Interviewer: The target is a DUF1697 domain-containing protein from Henriciella.

Target sequence: MNQWVVFLRGVNVGGNNKLPMKPLRDAMEAAGFEDVQTYIQSGNIVFRSSHASADAVGKAVTKLIEGAFGFAPRSHVRSADQLSRAIADNPFATKAQNDPKTVHVFFLAEAPGHKADLDAIYDLRAKSERTELIDDVFYLYAPDGIGRSKLVAQIEKWIPVPMTERNLRTVLAVHAMAATEGS

Starting minibinder: MKIETEEEVKEEYEFVKKRLKELADLGGLWFEYGFASAIIKQALSDYLKGKISAEEAREVFQKTLKEFEEKL

The two are predicted to dock like this:
């Protein structure tokens, strides 16, 4: 069985699509997912499964949630190895070594190719912001935060593929959970 | 002047509320959105009732947004 990480998007929306973490863990274990853990309430799930691909895992998790809870959030899936590579590929590790929450990791459903308008993204950056797109992961270094970032407010317009975002502190915590369980 | 300041506080409130909602959607933080939304709503109410200044209300809006994005 492989270690998988799922980042959900579309859970707990304004009192709708409620997804309590303990019932989720129980439902997943009942369905044959092993060692199911969640990190905080934002739909970060770590588990073992015999599914052969990220796509198969994502479909299975979304289908399970739909059947058990009545809605179908998007599952952004990475194997433990894929997550390790995303962490290792982070071009802003040195800049953020003492403050990992200043790096924001956007997990894309696919590498966007020509769909991405990186010139538009570049023009939207604040002076302090730095960006890098590597395959299906977009990295943003934002030492002043993203709450008022024009880039983040428009990222889905200029990189028009399904995505979800976690800061690097969250990514590292989830990665540590996957490594601990995989031992 | 009070009217202009009040309009500015309400505009900042609506901006922060919208950004909290957008970030909650992007990062899956809808549970935390509920708490953050309640905090800024209370600050706006306190301002409108004269319990806090416009500057104090805006400070709550800004701090709430900053702390929220740090949970992503």
């Amino acid at each position: 069985m492989n270690q998988w990480v799922v980042f959900l998007r579309g859970v707990n929306v304004g009192g709708n699509n409620k997804l309590p973490m303990k019932p989720l863990r129980d439902a997943m274990e009942a369905a044959g997912f092993e060692d199911v853990q969640t990190y905080i309430q934002s739909g970060n799930i770590v588990f073992r499964s015999s599914h052969a691909s990220a796509d198969a895992v994502g479909k299975a998790v979304t289908k399970l949630i739909e059947g058990a809870f009545g809605f179908a959030p998007r599952s952004h899936v990475r194997s433990a190895d894929q997550l390790s590579r995303a962490i290792a590929d982070n071009p802003f590790a040195t800049k953020a070594q003492n403050d990992p929450k200043t790096v924001h990791v956007f997990f894309l459903a696919e590498a966007p190719g020509h769909k991405a308008d990186l010139d538009a993204i570049y023009d939207l950056r604040a002076k302090s912001e730095r960006t890098e797109l590597i395959d299906d992961v977009f990295y943003l270094y934002a030492p002043d935060g993203i709450g008022r970032s024009k880039l983040v407010a428009q990222i889905e317009k200029w990189i028009p593929v399904p995505m979800t975002e976690r800061n690097l502190r969250t990514v590292l915590a989830v990665h540590a959970m996957a490594a601990t369980e995989g031992s | 002047m009070k009217i202009e300041t009040e309009e500015e506080v309400k505009e900042e409130y609506e901006f922060v509320k919208k950004r909290l909602k957008e970030l909650a959607d992007l990062g899956g933080l809808w549970f935390e959105y509920g708490f953050a939304s309640a905090i800024i709503k209370q600050a706006l109410s306190d301002y409108l009732k004269g319990k806090i200044s416009a500057e104090e209300a805006r400070e709550v809006f800004q701090k709430t947004l900053k702390e929220f994005e740090e949970k992503l």

Designer: Every structure and binding outcome here is predicted by computation, and none is measured.

Interviewer: The first trial combines Arg19Ala, Gly28Arg and Lys49Asp in the binder. What happens?

Designer: It is predicted to bind much more weakly, with no reliable placement on the target. In the parent sequence, Arg19 of helix 1 hydrogen-bonds to the backbone of target Ile146 and Gly147, which alanine's side chain cannot do. Arginine may also crowd loop position 28. Lys49 has no lasting contact to lose.

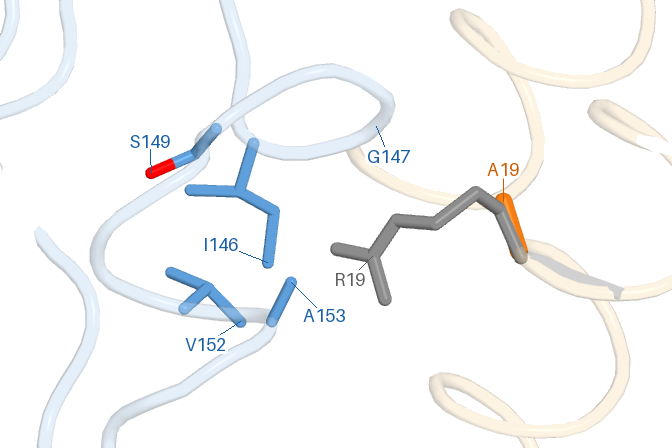
Arg19Ala overlaid on the parent's pose near target Ile146, Gly147 and Ala153, with the old side chain gray, the new one orange and target residues blue. Here and below, any dashes link polar atoms that lie close in one sampled model; some don't hold up in repeat predictions, and the text doesn't count them.

Interviewer: What about Glu32Asp, Gln62Phe and Glu70Gln?

Designer: Predicted binding is weaker. Asp32 gives up a faint contact with target Gln41, and Gln70 loses the backbone hydrogen bond to target Arg169. Phe62 now rests against target Arg148, but binder Glu12 and Phe15 lose hold of that arginine, so the new ring may displace them.

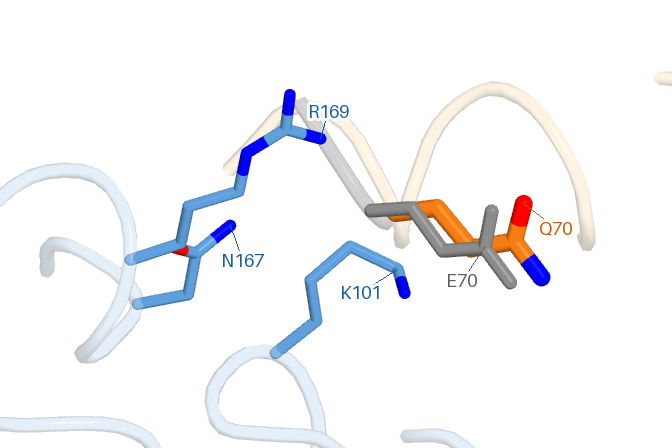
Glu70Gln with target Lys101, Asn167 and Arg169.

Interviewer: And Glu70Tyr alone?

Designer: This variant is expected to bind more weakly. Like glutamate, tyrosine in helix 3 lies against target Lys101 and bonds through its backbone to target Asn167 and Arg169. Losing a negative charge near basic residues could matter, but the contacts show no cause.

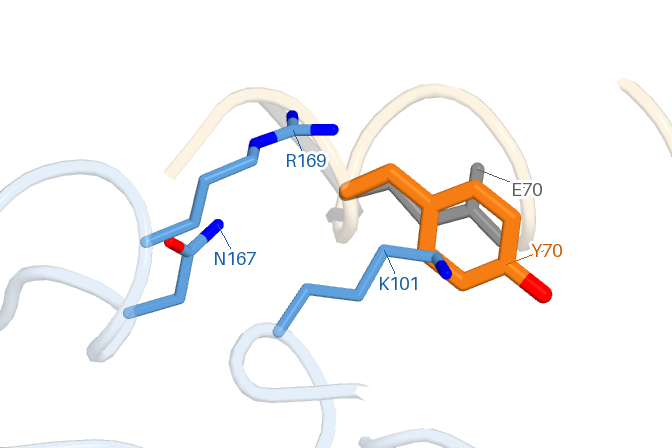
Glu70Tyr beside target Lys101, Asn167 and Arg169.

Interviewer: How do Glu12Lys, Leu29Tyr and Phe31His fare?

Designer: The model predicts far weaker binding and finds no dependable pose. Glu12 in helix 1 forms a salt bridge with target Arg148, which lysine would repel. The loop mutations also alter the side chains resting on target Ser42 and Gln41, so the charge reversal is only one suspect.

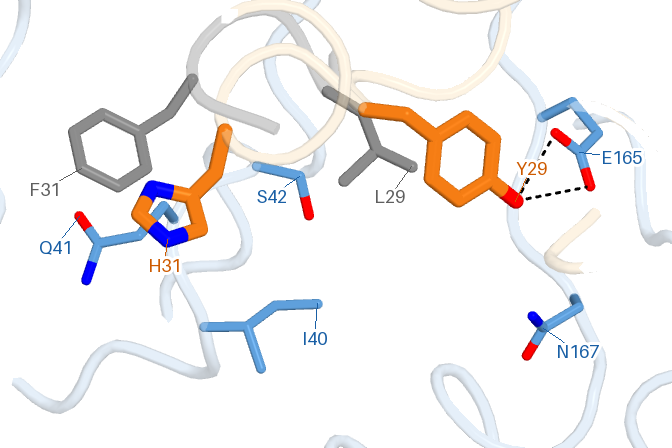
Leu29Tyr and Phe31His near target Gln41 and Ser42.

Interviewer: What does Gly28Ser do?

Designer: It is predicted to bind more tightly and becomes the parent sequence. Glycine only grazes the target here, whereas serine hydrogen-bonds to the backbone of target Leu8 and nestles against Ser42. A small polar side chain seems to fill spare room and satisfy an available backbone group.

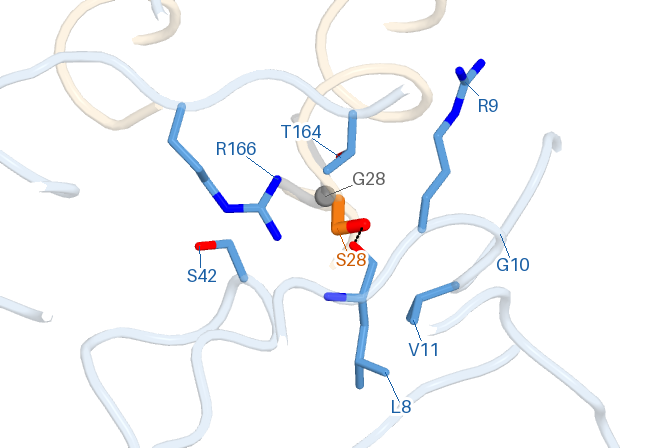
Gly28Ser among target Leu8, Arg9, Gly10 and Ser42.

Interviewer: Next is Gln62Lys.

Designer: Predicted binding is essentially unchanged, so glutamine stays. In helix 3 it merely brushes target Arg148, and lysine makes no lasting contact, suggesting there is little to lose.

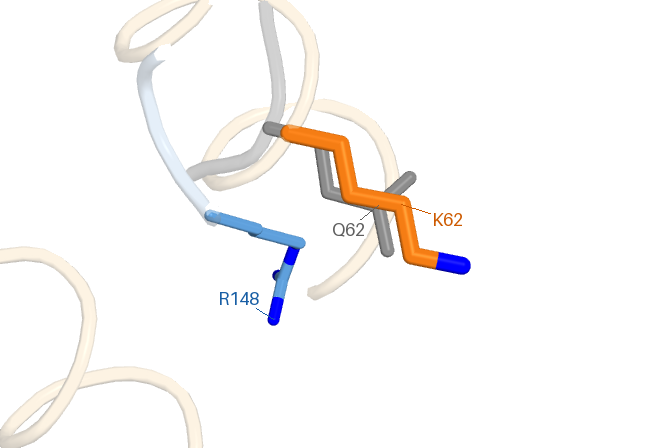
Gln62Lys near target Arg148.

Interviewer: What comes of Glu12Gly with Glu70Gln?

Designer: The pair is predicted to bind far more weakly, and its pose is uncertain. Glycine cannot form the salt bridge to target Arg148 and tends to loosen helices. Glutamine removes another negative charge, beside target Lys101. Either could contribute.

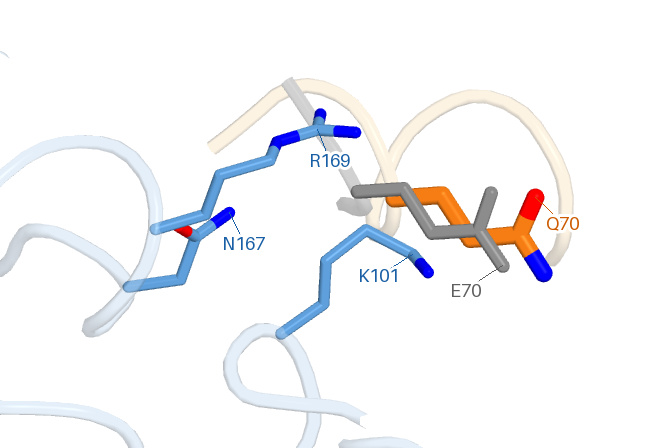
Glu70Gln shown with target Lys101, Asn167 and Arg169.

Interviewer: And Glu22Tyr with Ser28Asn?

Designer: Together they are predicted to bind more tightly, giving a new parent sequence. Glu22 in helix 1 has no regular partner, but tyrosine lies across target Val152 and Ala153, hydrogen-bonding to Glu156 and the Val152 backbone. Asn28 trades serine's bond to target Leu8 for bonds to the Gly10 and Ser42 backbone, and fits against Leu8, Arg9 and Ser42. Binder Arg19 also shifts toward target Arg148 and Ser149. Both mutations add contacts, so I cannot divide the credit.

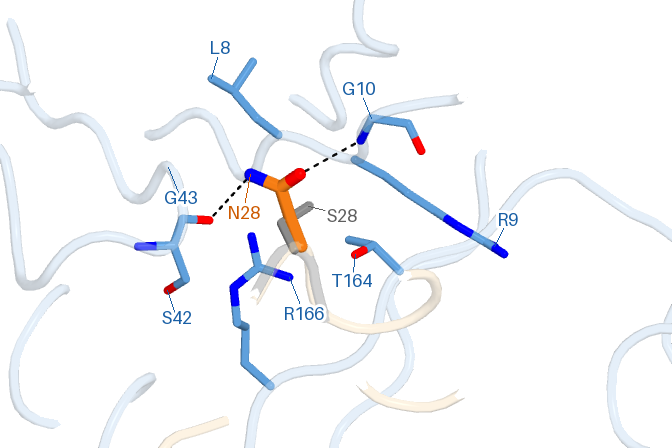
Ser28Asn among target Leu8, Arg9, Gly10 and Ser42.

Interviewer: How about Phe15Trp and Glu69Gln?

Designer: Much weaker binding is predicted. Trp15 still leans on target Arg148, while Gln69 moves its hydrogen bond from the backbone of target Ile146 to that of Gly147. Binder Glu70 and Leu72 lose backbone bonds to target Asn167 and Thr170, respectively, which suggests the binder's tail is pulled out of position.

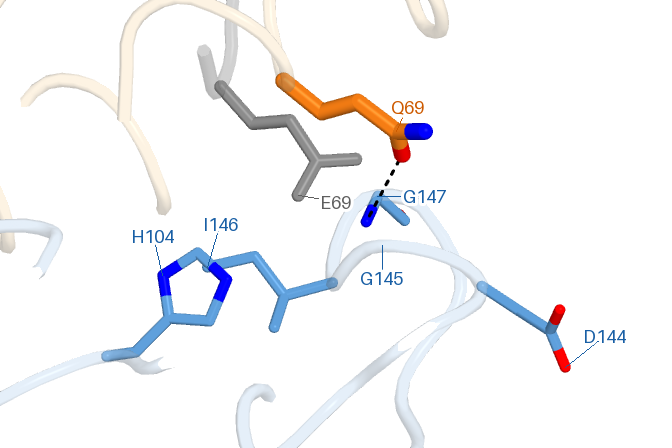
Glu69Gln near target Gly145, Ile146 and Gly147.

Interviewer: The next trial has Arg19Trp, Lys21Leu and Leu65Phe.

Designer: That combination is expected to bind more weakly. Trp19 spreads over target Val152 and Ala153 and keeps the bond to Gly147, but loses arginine's bond to the Ser149 backbone and its contact with Arg148. Leu21 gains packing on target Val13, and Phe65 covers target Gly147 as leucine does. Added greasy surface may not replace arginine's polar contacts.

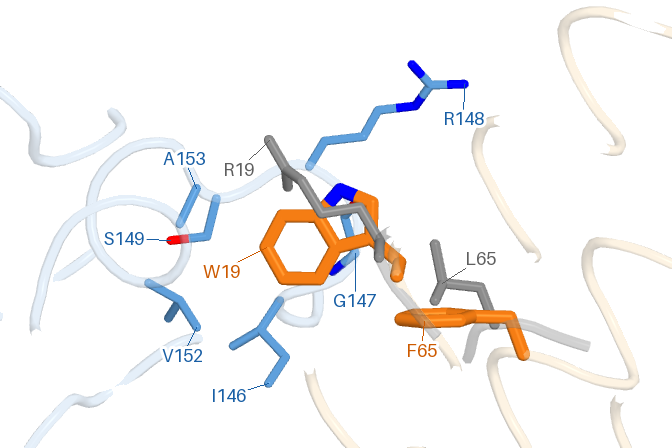
Arg19Trp and Leu65Phe around target Gly147, Arg148, Ser149 and Ala153.

Interviewer: What about Leu65His with Lys71Phe?

Designer: The prediction is weaker binding. His65 adds a hydrogen bond to the target Gly147 backbone and touches Arg148, while position 71 remains peripheral. However, binder Glu12 and Phe15 lose target Arg148, and binder Arg19 loses its bond to Ser149. The new contacts appear to come at the expense of established ones.

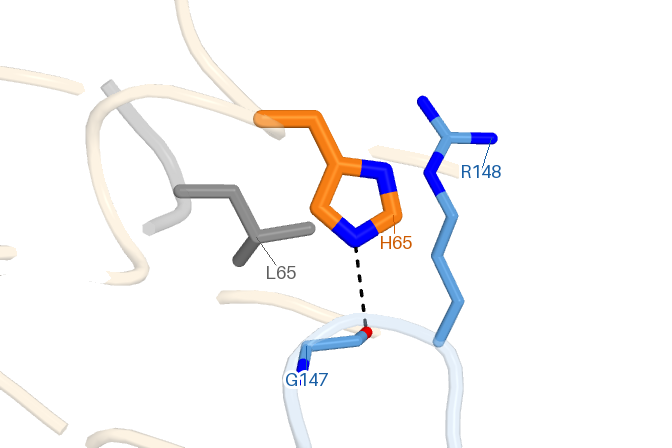
Leu65His beside target Gly147 and Arg148.

Interviewer: And Leu65Met by itself?

Designer: It is predicted to bind about as tightly, and leucine is kept. Methionine, similarly sized and nonpolar, sits on the same target Gly147. Binder Glu69 gains a backbone bond to target Asn167, without evident benefit.

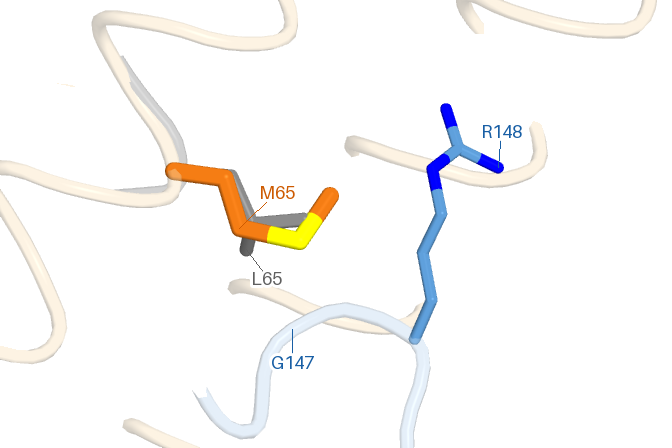
Leu65Met next to target Gly147 and Arg148.

Interviewer: What follows from Asn28Gly, Trp30His and Glu69Asp?

Designer: They are predicted to bind more weakly. Glycine surrenders the hydrogen bonds to target Gly10 and Ser42, and His30 only skims target Val13, where tryptophan packs. Asp69 keeps glutamate's contacts. Binder Tyr22 also loses some hold, but the emptied position 28 is a plausible cause, given serine's earlier advantage over glycine.

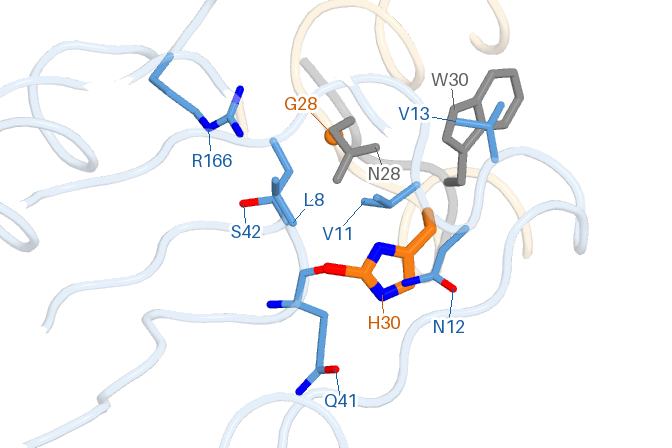
Asn28Gly and Trp30His near target Leu8, Val13 and Ser42.

Interviewer: And Asn28Arg, Trp30Ser and Phe31Arg?

Designer: Predicted binding is far weaker, with no trustworthy pose. The loop loses the rings that rest on target Val13 and Gln41, and arginine is probably too long for asparagine's niche beside target Leu8 and Ser42. These effects cannot be separated.

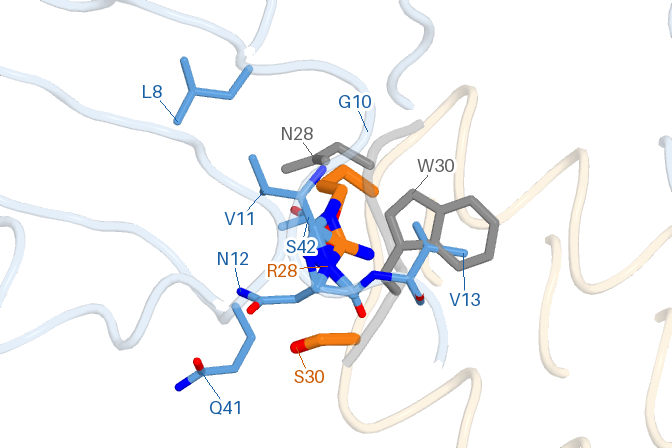
Asn28Arg and Trp30Ser near target Leu8, Gly10, Val13 and Ser42.

Interviewer: How does Arg19Lys with Glu70Gln do?

Designer: It is expected to bind much more weakly. Lysine keeps the charge but loses the hydrogen bonds to the target Gly147 and Ser149 backbone, suggesting that arginine's broad, forked tip matters. Gln70 stays on target Lys101 but loses its backbone bonds to Asn167 and Arg169, so both sites suffer.

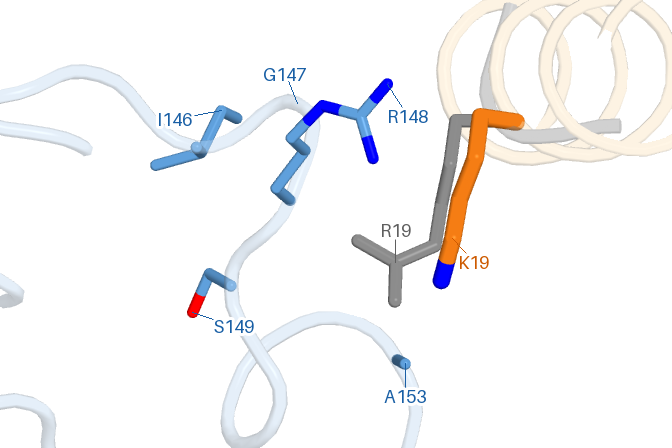
Arg19Lys beside target Gly147, Arg148 and Ser149.

Interviewer: What about Leu29Gln and Leu72His?

Designer: The model again predicts much weaker binding. Position 29 hardly reaches target Ser42 either way. At the binder's end, His72 gains a hydrogen bond to target Glu165 but loses the bond to Thr170 and leucine's backbone-to-backbone pairing with Asn167. Binder Glu70 releases Asn167 too. I infer that the tail's backbone alignment is worth more than the added bond.

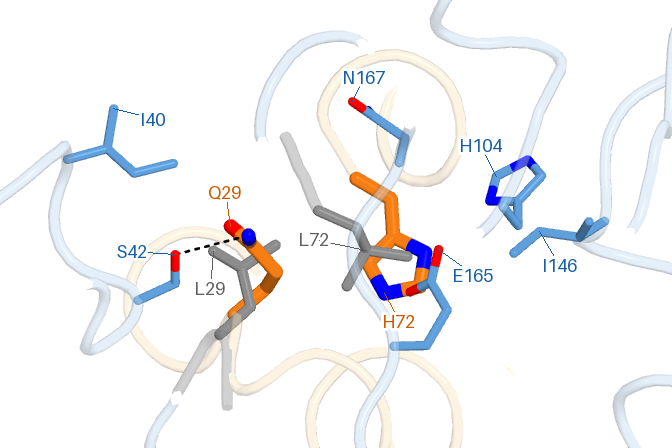
Leu72His and Leu29Gln with target Ser42, Glu165 and Asn167.

Interviewer: Now Leu65Thr and Glu70Phe?

Designer: Predicted binding is about the same, and neither is carried forward. The smaller Thr65 scarcely reaches target Gly147, while binder Arg19 gains contact there. Phe70 preserves glutamate's contacts with target Lys101, Asn167 and Arg169. Negative charge at 70 therefore seems dispensable here, and the contacts leave the difference from tyrosine unexplained.

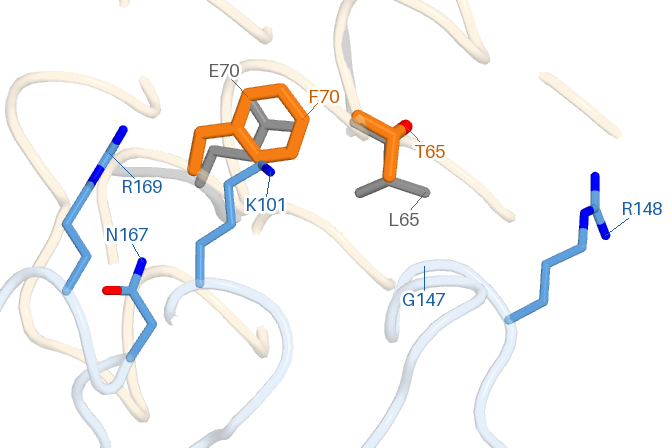
Glu70Phe and Leu65Thr with target Lys101, Gly147, Asn167 and Arg169.

Interviewer: What happens with Asp25Ser, Tyr33Phe and Gly34Pro?

Designer: This variant is predicted to bind more tightly and becomes the parent sequence. Ser25 in helix 1 replaces a salt bridge to target Arg9 with a hydrogen bond, keeping its backbone bond, while binder Tyr22 loses its bond to target Val152. Phe33 and Pro34 in helix 2 make no lasting target contact. Proline might stiffen the start of that helix, but the contacts do not explain the gain.

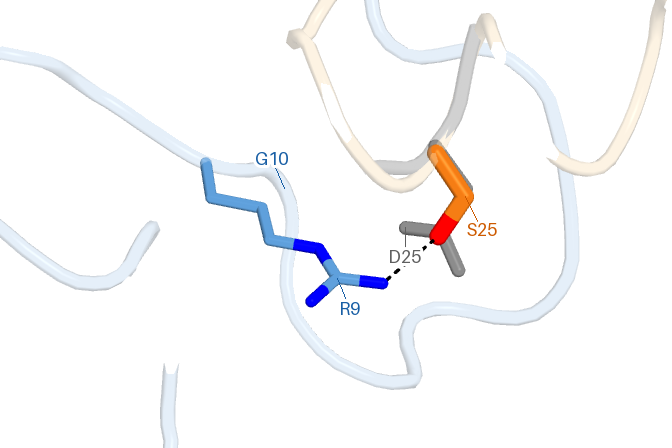
Asp25Ser beside target Arg9 and Gly10.

Interviewer: Which design is best overall?

Designer: That last one, carrying Glu22Tyr, Asp25Ser, Gly28Asn, Tyr33Phe and Gly34Pro. It is predicted to bind far more tightly than the start, with a confidently modelled interface.

Final sequence: MKIETEEEVKEEYEFVKKRLKYLASLGNLWFEFPFASAIIKQALSDYLKGKISAEEAREVFQKTLKEFEEKL

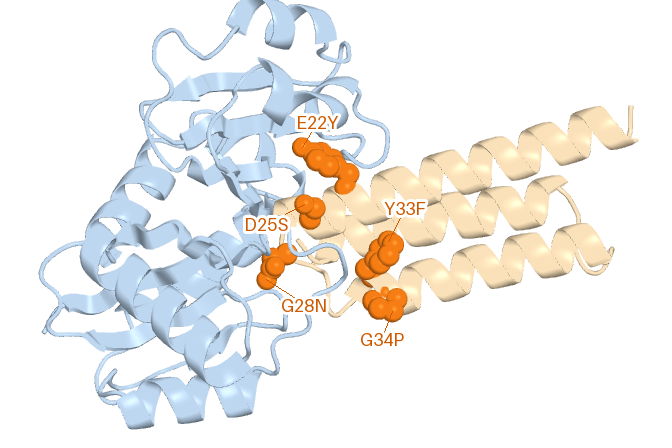
The final complex, with the target pale blue, the binder pale orange and side chains that differ from the start as orange spheres.

Interviewer: What does this target want from a binder?

Designer: The predictions favor partners for its exposed backbone. Binder Arg19 bonds to the target's Gly147 to Ser149 loop, flanked by acidic Glu12 and aromatic Phe15 at target Arg148. Nonpolar Leu23 and Leu65, along with Glu69, cover the same loop around Ile146 and Gly147, and methionine also serves at 65.

The clearest single lesson is a compact polar side chain at binder position 28, serine or asparagine, reaching the backbone around target Leu8, Gly10 and Ser42. The favored design also has Tyr22 against the target helix carrying Glu156, Ser25 at target Arg9 and Phe31 on target Gln41. Binder Leu26, Gly27, Glu70 and Leu72 use their own backbone to engage the target from Thr164 to Thr170.

The predictions discourage tyrosine at 70 and, with less certainty because these mutations come in groups, replacing Glu12 or Arg19, putting arginine at 28, and stripping the loop's aromatic rings. Above all, they disfavor new contacts that cost the hold on target Arg148 or the tail's backbone bonds.